Changing a minibinder against ThiS

The starting design is an 82-residue, three-helix minibinder that lays its second and third helices across strands and loops of the thiamine biosynthesis protein ThiS from Hadesarchaea archaeon. All structures and binding outcomes here are predictions, with no measurements behind them.

Target: MWFTSSPPWGEGRMRVRVRVLEELEEREVELPEGSTVRELLSALGLREGIVVVRERRVLREEERLAEGDRVRILPVAIGG

Starting design: PSYYERRFARAEREYERLARAFERGEASTRDLQRALVRLLRSIAALAHDVRRFDHDARLMREIRHLFDRALRLIVDVLAMDQ

The predicted pose of the binder on its target:
Amino acid sequence: MWFTSSPPWGEGRMRVRVRVLEELEEREVELPEGSTVRELLSALGLREGIVVVRERRVLREEERLAEGDRVRILPVAIGG
Amino acid sequence: PSYYERRFARAEREYERLARAFERGEASTRDLQRALVRLLRSIAALAHDVRRFDHDARLMREIRHLFDRALRLIVDVLAMDQ
């Protein structure tokens, strides 16, 4: 079912590969296309403010992710 | 200096030690990652305490700046880890 070429409402799904620091396992998380870092953290059950890194950059919570992004999660947050 | 300022100074010295170790190649990537996670957590705990008990806005800005510097360092360390 999820393999249909496009959902009726036009917004596709995207897959983001996630690895938590110190873990070897990379997990794949499926999100609505255009989802943000905040939505990724929510899908993983992680609190706001948890640090997410793509390549060499710390991402802002409002920043949008894309199909095939690879991110690292650092198990740290400053403040609440 | 206040109790919180002393904690900040200790965190700042640890950051500098780790930054030098990274620049000089004097510690493994794994050891640096572990030490930087510990440092980041200690800075976050300090920020929590200052926000709750001290309300020193200038110190809070310095704490957040140090946190950001330590973040940049661990990002560089991770880039070397592939």

The binder's helix 2 runs from target Leu21 along the target loop spanning Pro75 to Ile78. Helix 3 touches target Ile78, Val51, Val53, Arg56 and Leu21. Each variant is made from, and compared with, the parent, meaning the best design so far.

1. Problem: Binder Arg41 touches target Val76 and hydrogen-bonds to the target's Pro75 backbone, while Ala47 touches target Ile78. Is the Arg41→Gln/Ala47→Phe variant a weaker or stronger partner? Solution: Stronger, by prediction, and it becomes the parent. Both positions keep their contacts, while binder Val37 gains target Pro75 and binder Arg64 gains target Ile78. Phenylalanine may cover the nonpolar isoleucine better, though neither change is tested alone.

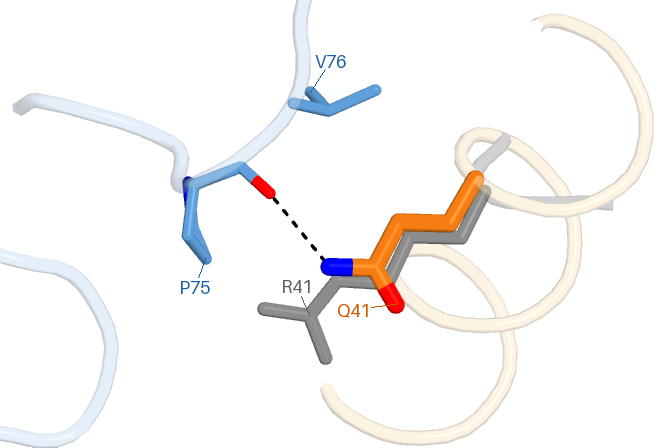
Arg41→Gln beside target Pro75 and Val76, with the old side chain gray, the new one orange and target residues blue. Throughout, dashed lines are the polar contacts of just the one model drawn; only those that persist from model to model count as bonds in the text.

2. Problem: Binder Arg34 forms a salt bridge with target Glu22, Gln41 bonds to target Pro75, and Val75 touches target Val53 and Arg56. Is Arg34→Gln/Gln41→Arg/Val75→Leu likely to gain or lose affinity? Solution: It is predicted to lose affinity. Gln34 only grazes target Glu22 and Leu75 loses target Arg56, while Arg41 keeps the backbone bond. The lost charge pair and altered packing may both contribute.

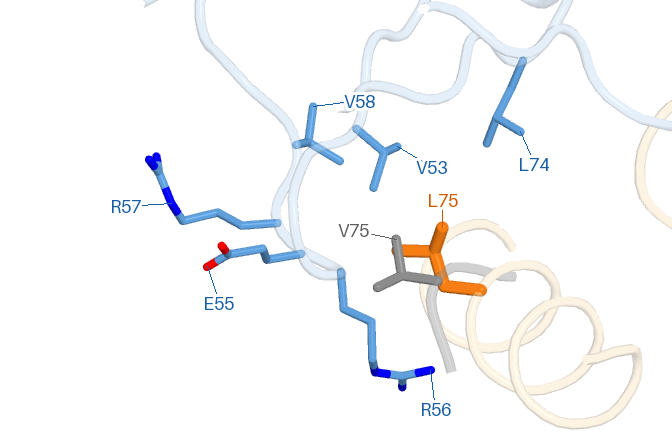
Val75→Leu near target Val53, Arg56 and Leu74.

3. Problem: Binder Arg30 brushes target Glu22, Leu78 brushes target Leu21, Arg72 and Leu74, and Asp81 pairs with target Arg72. Would Arg30→His/Leu78→Pro/Asp81→Asn raise or lower binding? Solution: It is expected to lower it greatly. His30 and Asn81 make no steady contact, and Pro78 only light ones. A salt bridge disappears, and proline probably distorts the end of helix 3.

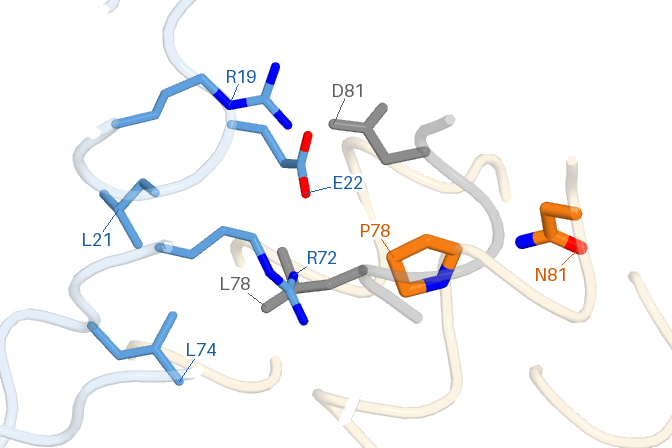
Leu78→Pro/Asp81→Asn near target Leu21, Glu22, Arg72 and Leu74.

4. Problem: Binder Val37 rests on target Leu21 and Pro75, while Asp76 has no steady partner. Is Val37→Phe/Asp76→Glu bad news for binding? Solution: Neither good nor bad, by prediction, so the parent stays. Phe37 adds target Val76 and Glu76 pairs with target Arg56, but binder Gln33 and Gln41 lose their contacts, perhaps cancelling the gains.

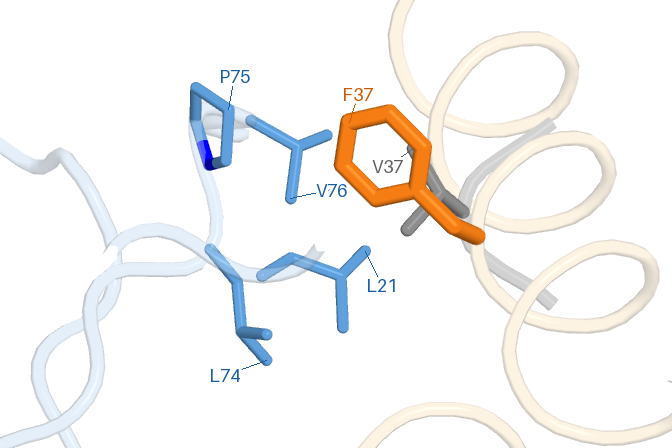
Val37→Phe among target Leu21, Leu74, Pro75 and Val76.

5. Problem: Binder Arg34 pairs with target Glu22, Val37 touches target Leu21 and Pro75, and Leu71 touches target Val51. Does binding rise after Arg34→Tyr/Val37→Ala/Leu71→Gly? Solution: No, predicted binding falls sharply. The binder cannot be placed reliably, so its contacts are unknown. Trimming two nonpolar side chains and removing a charge plausibly weakens the interface, and glycine may loosen helix 3.

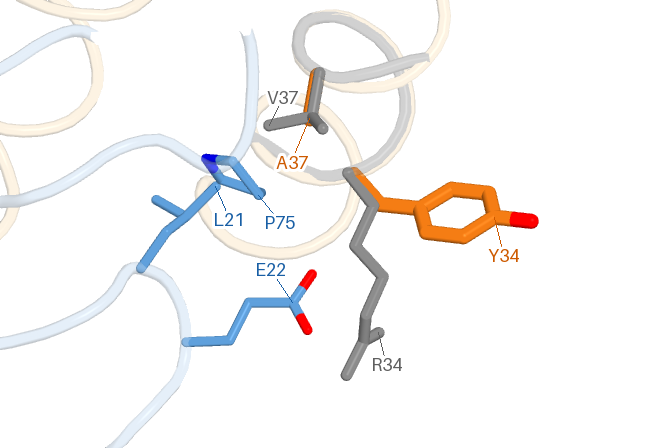
Val37→Ala/Arg34→Tyr laid onto the parent's pose, near target Leu21, Glu22 and Pro75.

6. Problem: Binder Phe47, Leu71 and Ile74 touch target Ile78, Val51 and Leu74, respectively. Is the Phe47→Gln/Leu71→Met/Ile74→Leu variant a weaker or stronger partner? Solution: Much weaker, as modelled. All three keep their partners, Gln47 bonds to the target's Gly79 backbone, and Met71 adds target Val58 and Leu74. However, target Ile78 loses the aromatic ring and its contacts with binder Ala44 and Arg64, which may outweigh those additions.

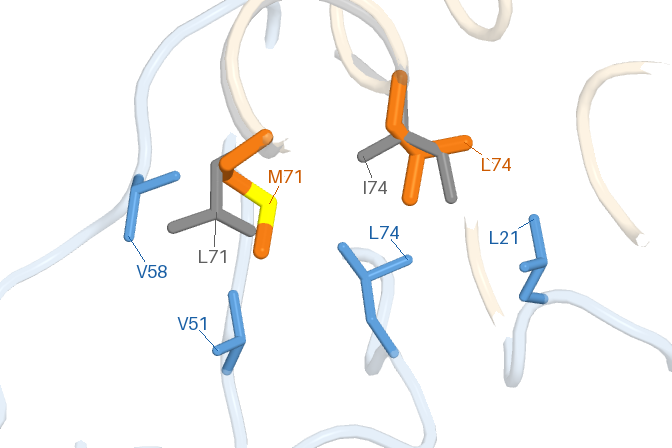
Leu71→Met/Ile74→Leu near target Val51, Val58 and Leu74.

7. Problem: Binder Arg64 and Phe67 both lie against target Ile78. Is Arg64→Gln/Phe67→Tyr likely to gain or lose affinity? Solution: A loss is predicted. Tyr67 keeps the contact, but Gln64 scarcely reaches. Thinner cover of the isoleucine, or a hydroxyl in nonpolar surroundings, could be responsible.

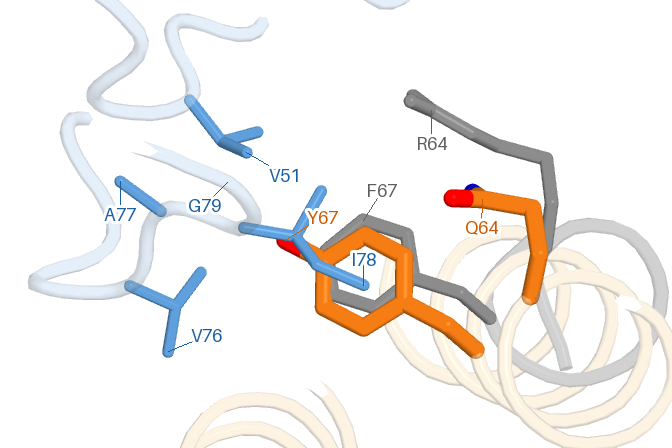
Phe67→Tyr/Arg64→Gln near target Val51, Val76 and Ile78.

8. Problem: Binder Gln33 and Val37 touch target Leu21, and Val37 also meets target Pro75. Would Gln33→Glu/Val37→Phe raise or lower binding? Solution: It is expected to raise it, and this becomes the parent. Glu33 adds a salt bridge to target Arg72, and Phe37 spreads onto target Glu22 and Val76. Binder His48 gains a bond to the target's Ala77 backbone, though binder Gln41 loses its contacts. Since Phe37 brings no net gain in variant 4, Glu33 or the combination may matter.

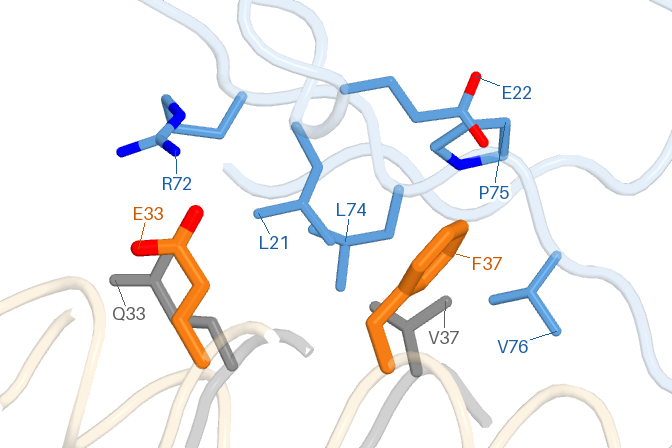
Val37→Phe/Gln33→Glu near target Leu21, Glu22, Arg72, Pro75 and Val76.

9. Problem: Binder Phe37 covers target Leu21, Glu22, Pro75 and Val76, and Ala79 touches target Arg56. Is Phe37→Lys/Ala79→Trp bad news for binding? Solution: Yes, very bad news, by prediction. Lys37 pairs with target Glu22 but loses target Val76, while Trp79 adds target Val53, Glu55 and Arg72. A charge probably replaces the ring's nonpolar packing poorly, and tryptophan may crowd its site.

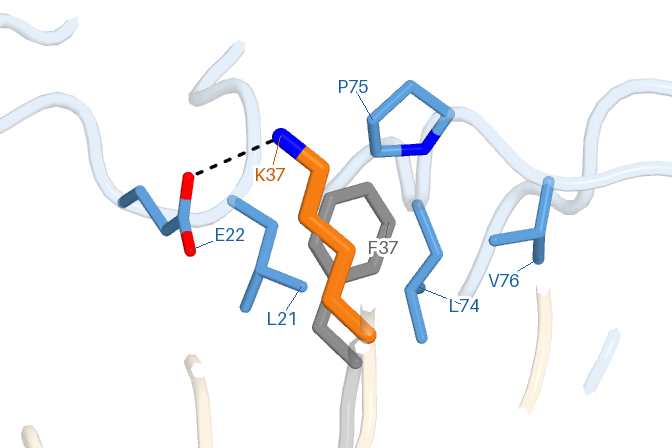
Phe37→Lys near target Leu21, Glu22, Pro75 and Val76.

10. Problem: Binder Ala44 lightly touches target Val76 and Ala77, and Phe67 sits on target Val76 and Ile78. Does binding rise after Ala44→Tyr/Phe67→Ile? Solution: No, computed binding drops steeply. No trustworthy arrangement emerges. Tyrosine's rigid ring may not fit beside the target loop, and isoleucine may leave a gap where phenylalanine sat.

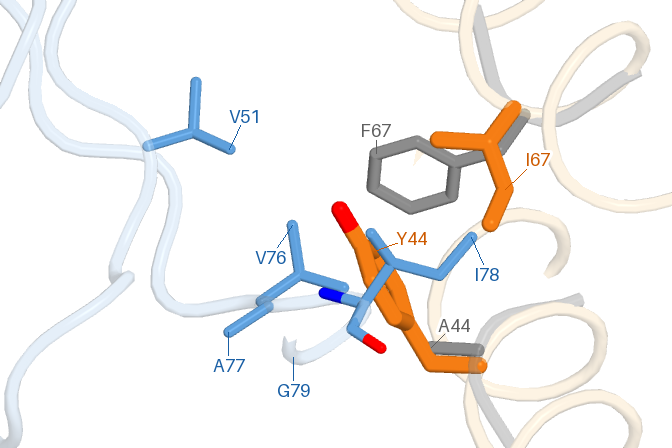
Ala44→Tyr/Phe67→Ile laid onto the parent's pose, near target Val76, Ala77 and Ile78.

11. Problem: Binder His48 touches target Ile78 and bonds to the backbone of target Ala77 and Ile78, while Phe67 meets target Val76 and Ile78. Is the His48→Leu/Phe67→Tyr variant a weaker or stronger partner? Solution: Far weaker, by prediction. Leu48 makes no lasting contact, and Tyr67 loses target Val76. Leucine's side chain cannot hydrogen-bond, which probably adds to any cost of the tyrosine.

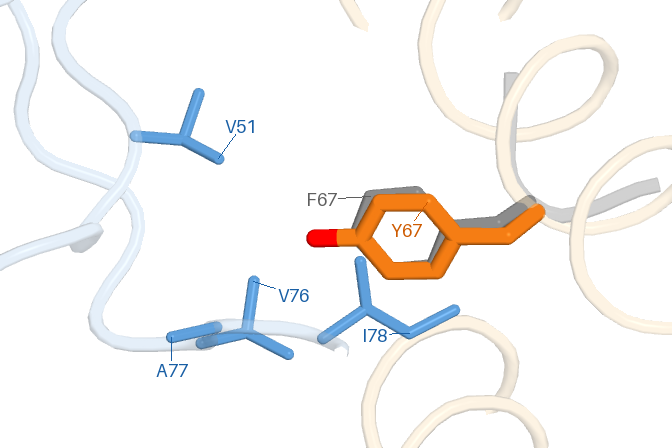
Phe67→Tyr near target Val51, Val76, Ala77 and Ile78.

12. Problem: Binder Arg30 has no steady partner, and Phe47 rests on target Ile78. Is Arg30→Gln/Phe47→Trp likely to gain or lose affinity? Solution: Likely neither; predicted affinity roughly holds, and the parent stays. Gln30 remains free, while Trp47 covers target Ile78 and Gly79. Either aromatic ring seems to serve here.

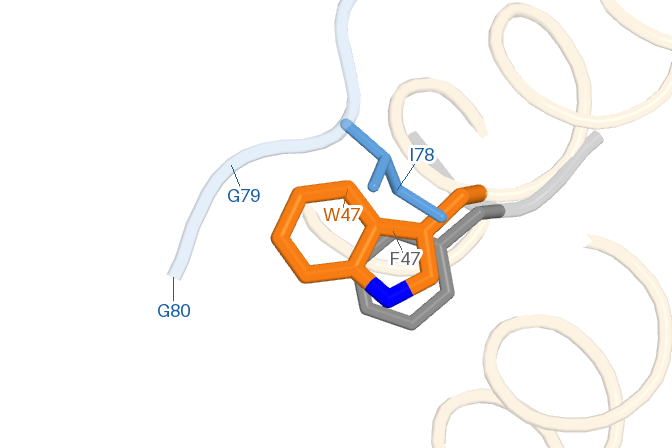
Phe47→Trp beside target Ile78, Gly79 and Gly80.

13. Problem: Binder Phe67 touches target Val76 and Ile78, and Ala79 touches target Arg56. Would Phe67→Trp/Ala79→Glu raise or lower binding? Solution: It is expected to lower it. Trp67 adds target Val51 and Ala77, and Glu79 meets target Arg56 without a salt bridge. Binder Phe37 loses target Glu22 and binder Leu71 loses target Val58, suggesting that the larger side chains disturb the fit elsewhere.

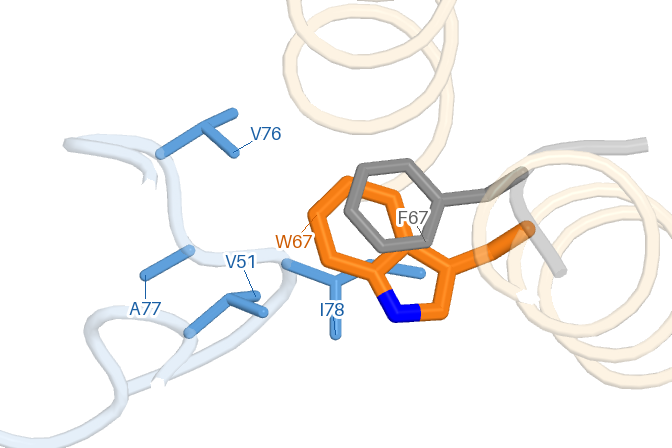
Phe67→Trp near target Val51, Val76, Ala77 and Ile78.

14. Problem: Binder Ala9, in helix 1, has no steady target contact, Arg51 bonds to the target's Gly79 backbone, and Asp76 grazes target Arg56. Is Ala9→Arg/Arg51→Trp/Asp76→Glu bad news for binding? Solution: No, the prediction is good news, and this becomes the parent. Glu76 forms a salt bridge with target Arg56, and binder Arg30 gains target Leu24. Glutamate's longer reach may help, although the same bridge brings no net gain in variant 4. Arg9 and Trp51 lack steady partners, so contacts cannot explain any part they play.

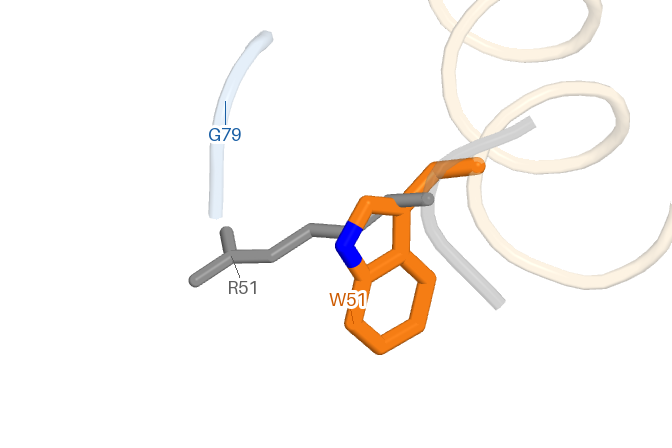
Arg51→Trp near target Gly79.

15. Problem: Binder Arg64 brushes target Ile78 and Gly79, and Val75 fits against target Val53 and Arg56. Does binding rise after Arg64→Leu/Val75→Trp? Solution: No, predicted binding falls a long way. The binder's placement becomes uncertain. Tryptophan is probably too bulky for the valine's site, consistent with the loss that accompanies leucine there in variant 2.

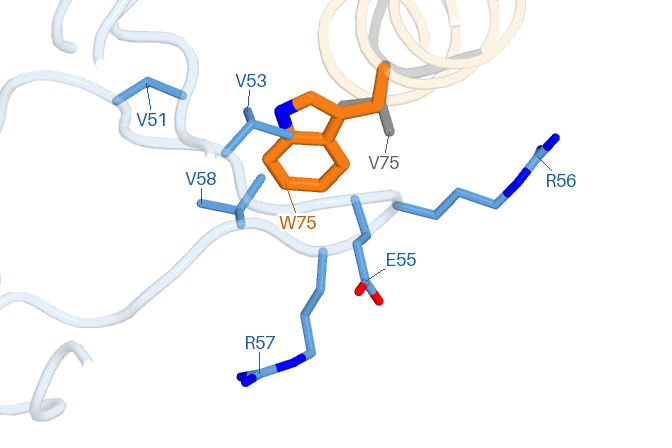
Val75→Trp laid onto the parent's pose, near target Val53, Arg56 and Val58.

16. Problem: Binder Ala44 just reaches target Ala77, and Phe67 touches target Val76 and Ile78. Is the Ala44→Glu/Phe67→Trp variant a weaker or stronger partner? Solution: Apparently neither, as modelled, and the parent stays. Glu44 pairs with target Arg47, touches target Val76 and Ala77, and bonds to the latter's backbone. Trp67 keeps the old ring's partners. Both changes may be tolerated, or one may offset the other.

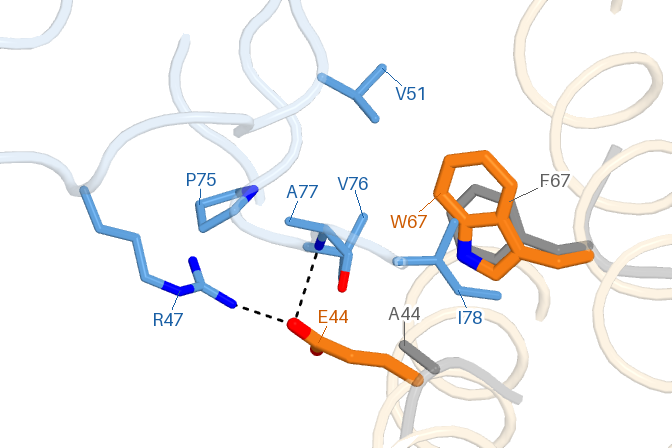
Phe67→Trp/Ala44→Glu near target Arg47, Val76, Ala77 and Ile78.

The best design overall is variant 14, which carries Ala9→Arg/Gln33→Glu/Val37→Phe/Arg41→Gln/Ala47→Phe/Arg51→Trp/Asp76→Glu. It is predicted to bind far better than the start, with a confidently modelled interface.

Final design: PSYYERRFRRAEREYERLARAFERGEASTRDLERALFRLLQSIAALFHDVWRFDHDARLMREIRHLFDRALRLIVEVLAMDQ

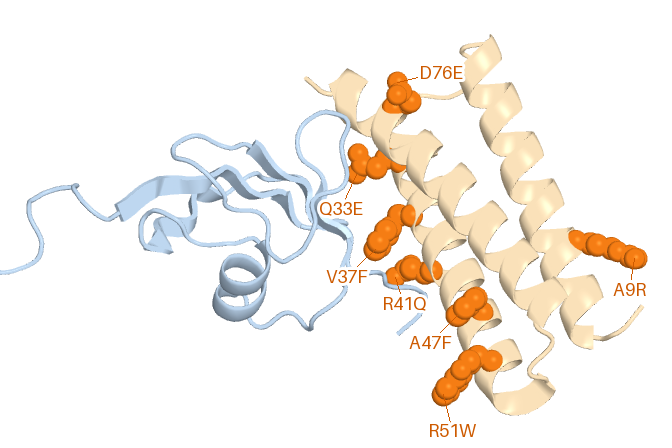
The final complex, with the target pale blue, the binder pale orange and side chains that differ from the start as orange spheres.

The predictions favor a nonpolar center on the binder's helices 2 and 3. Phe37 spans target Leu21, Glu22 and Leu74 to Val76, while Leu40, Phe67 and an aromatic ring at position 47 together cover target Val76 and Ile78. Aliphatic Leu71, Ile74 and Val75 meet target Val58, Leu74 and Val53, respectively. Complementary charges surround this center, with binder Glu33, Arg38 and Glu76 pairing in the final model with target Arg19, Glu22 and Arg56.

Because the changes come in groups, advice on single positions is an inference. On the binder, the predictions favor keeping His48 and small side chains at 75 and 79. They disfavor proline or glycine in helix 3, alanine or lysine at 37, tyrosine at 44, glutamine at 47, and tyrosine or isoleucine at 67. Extra contacts appear to be a poor trade when they cost the aromatic cover of the target's Pro75 to Ile78 loop.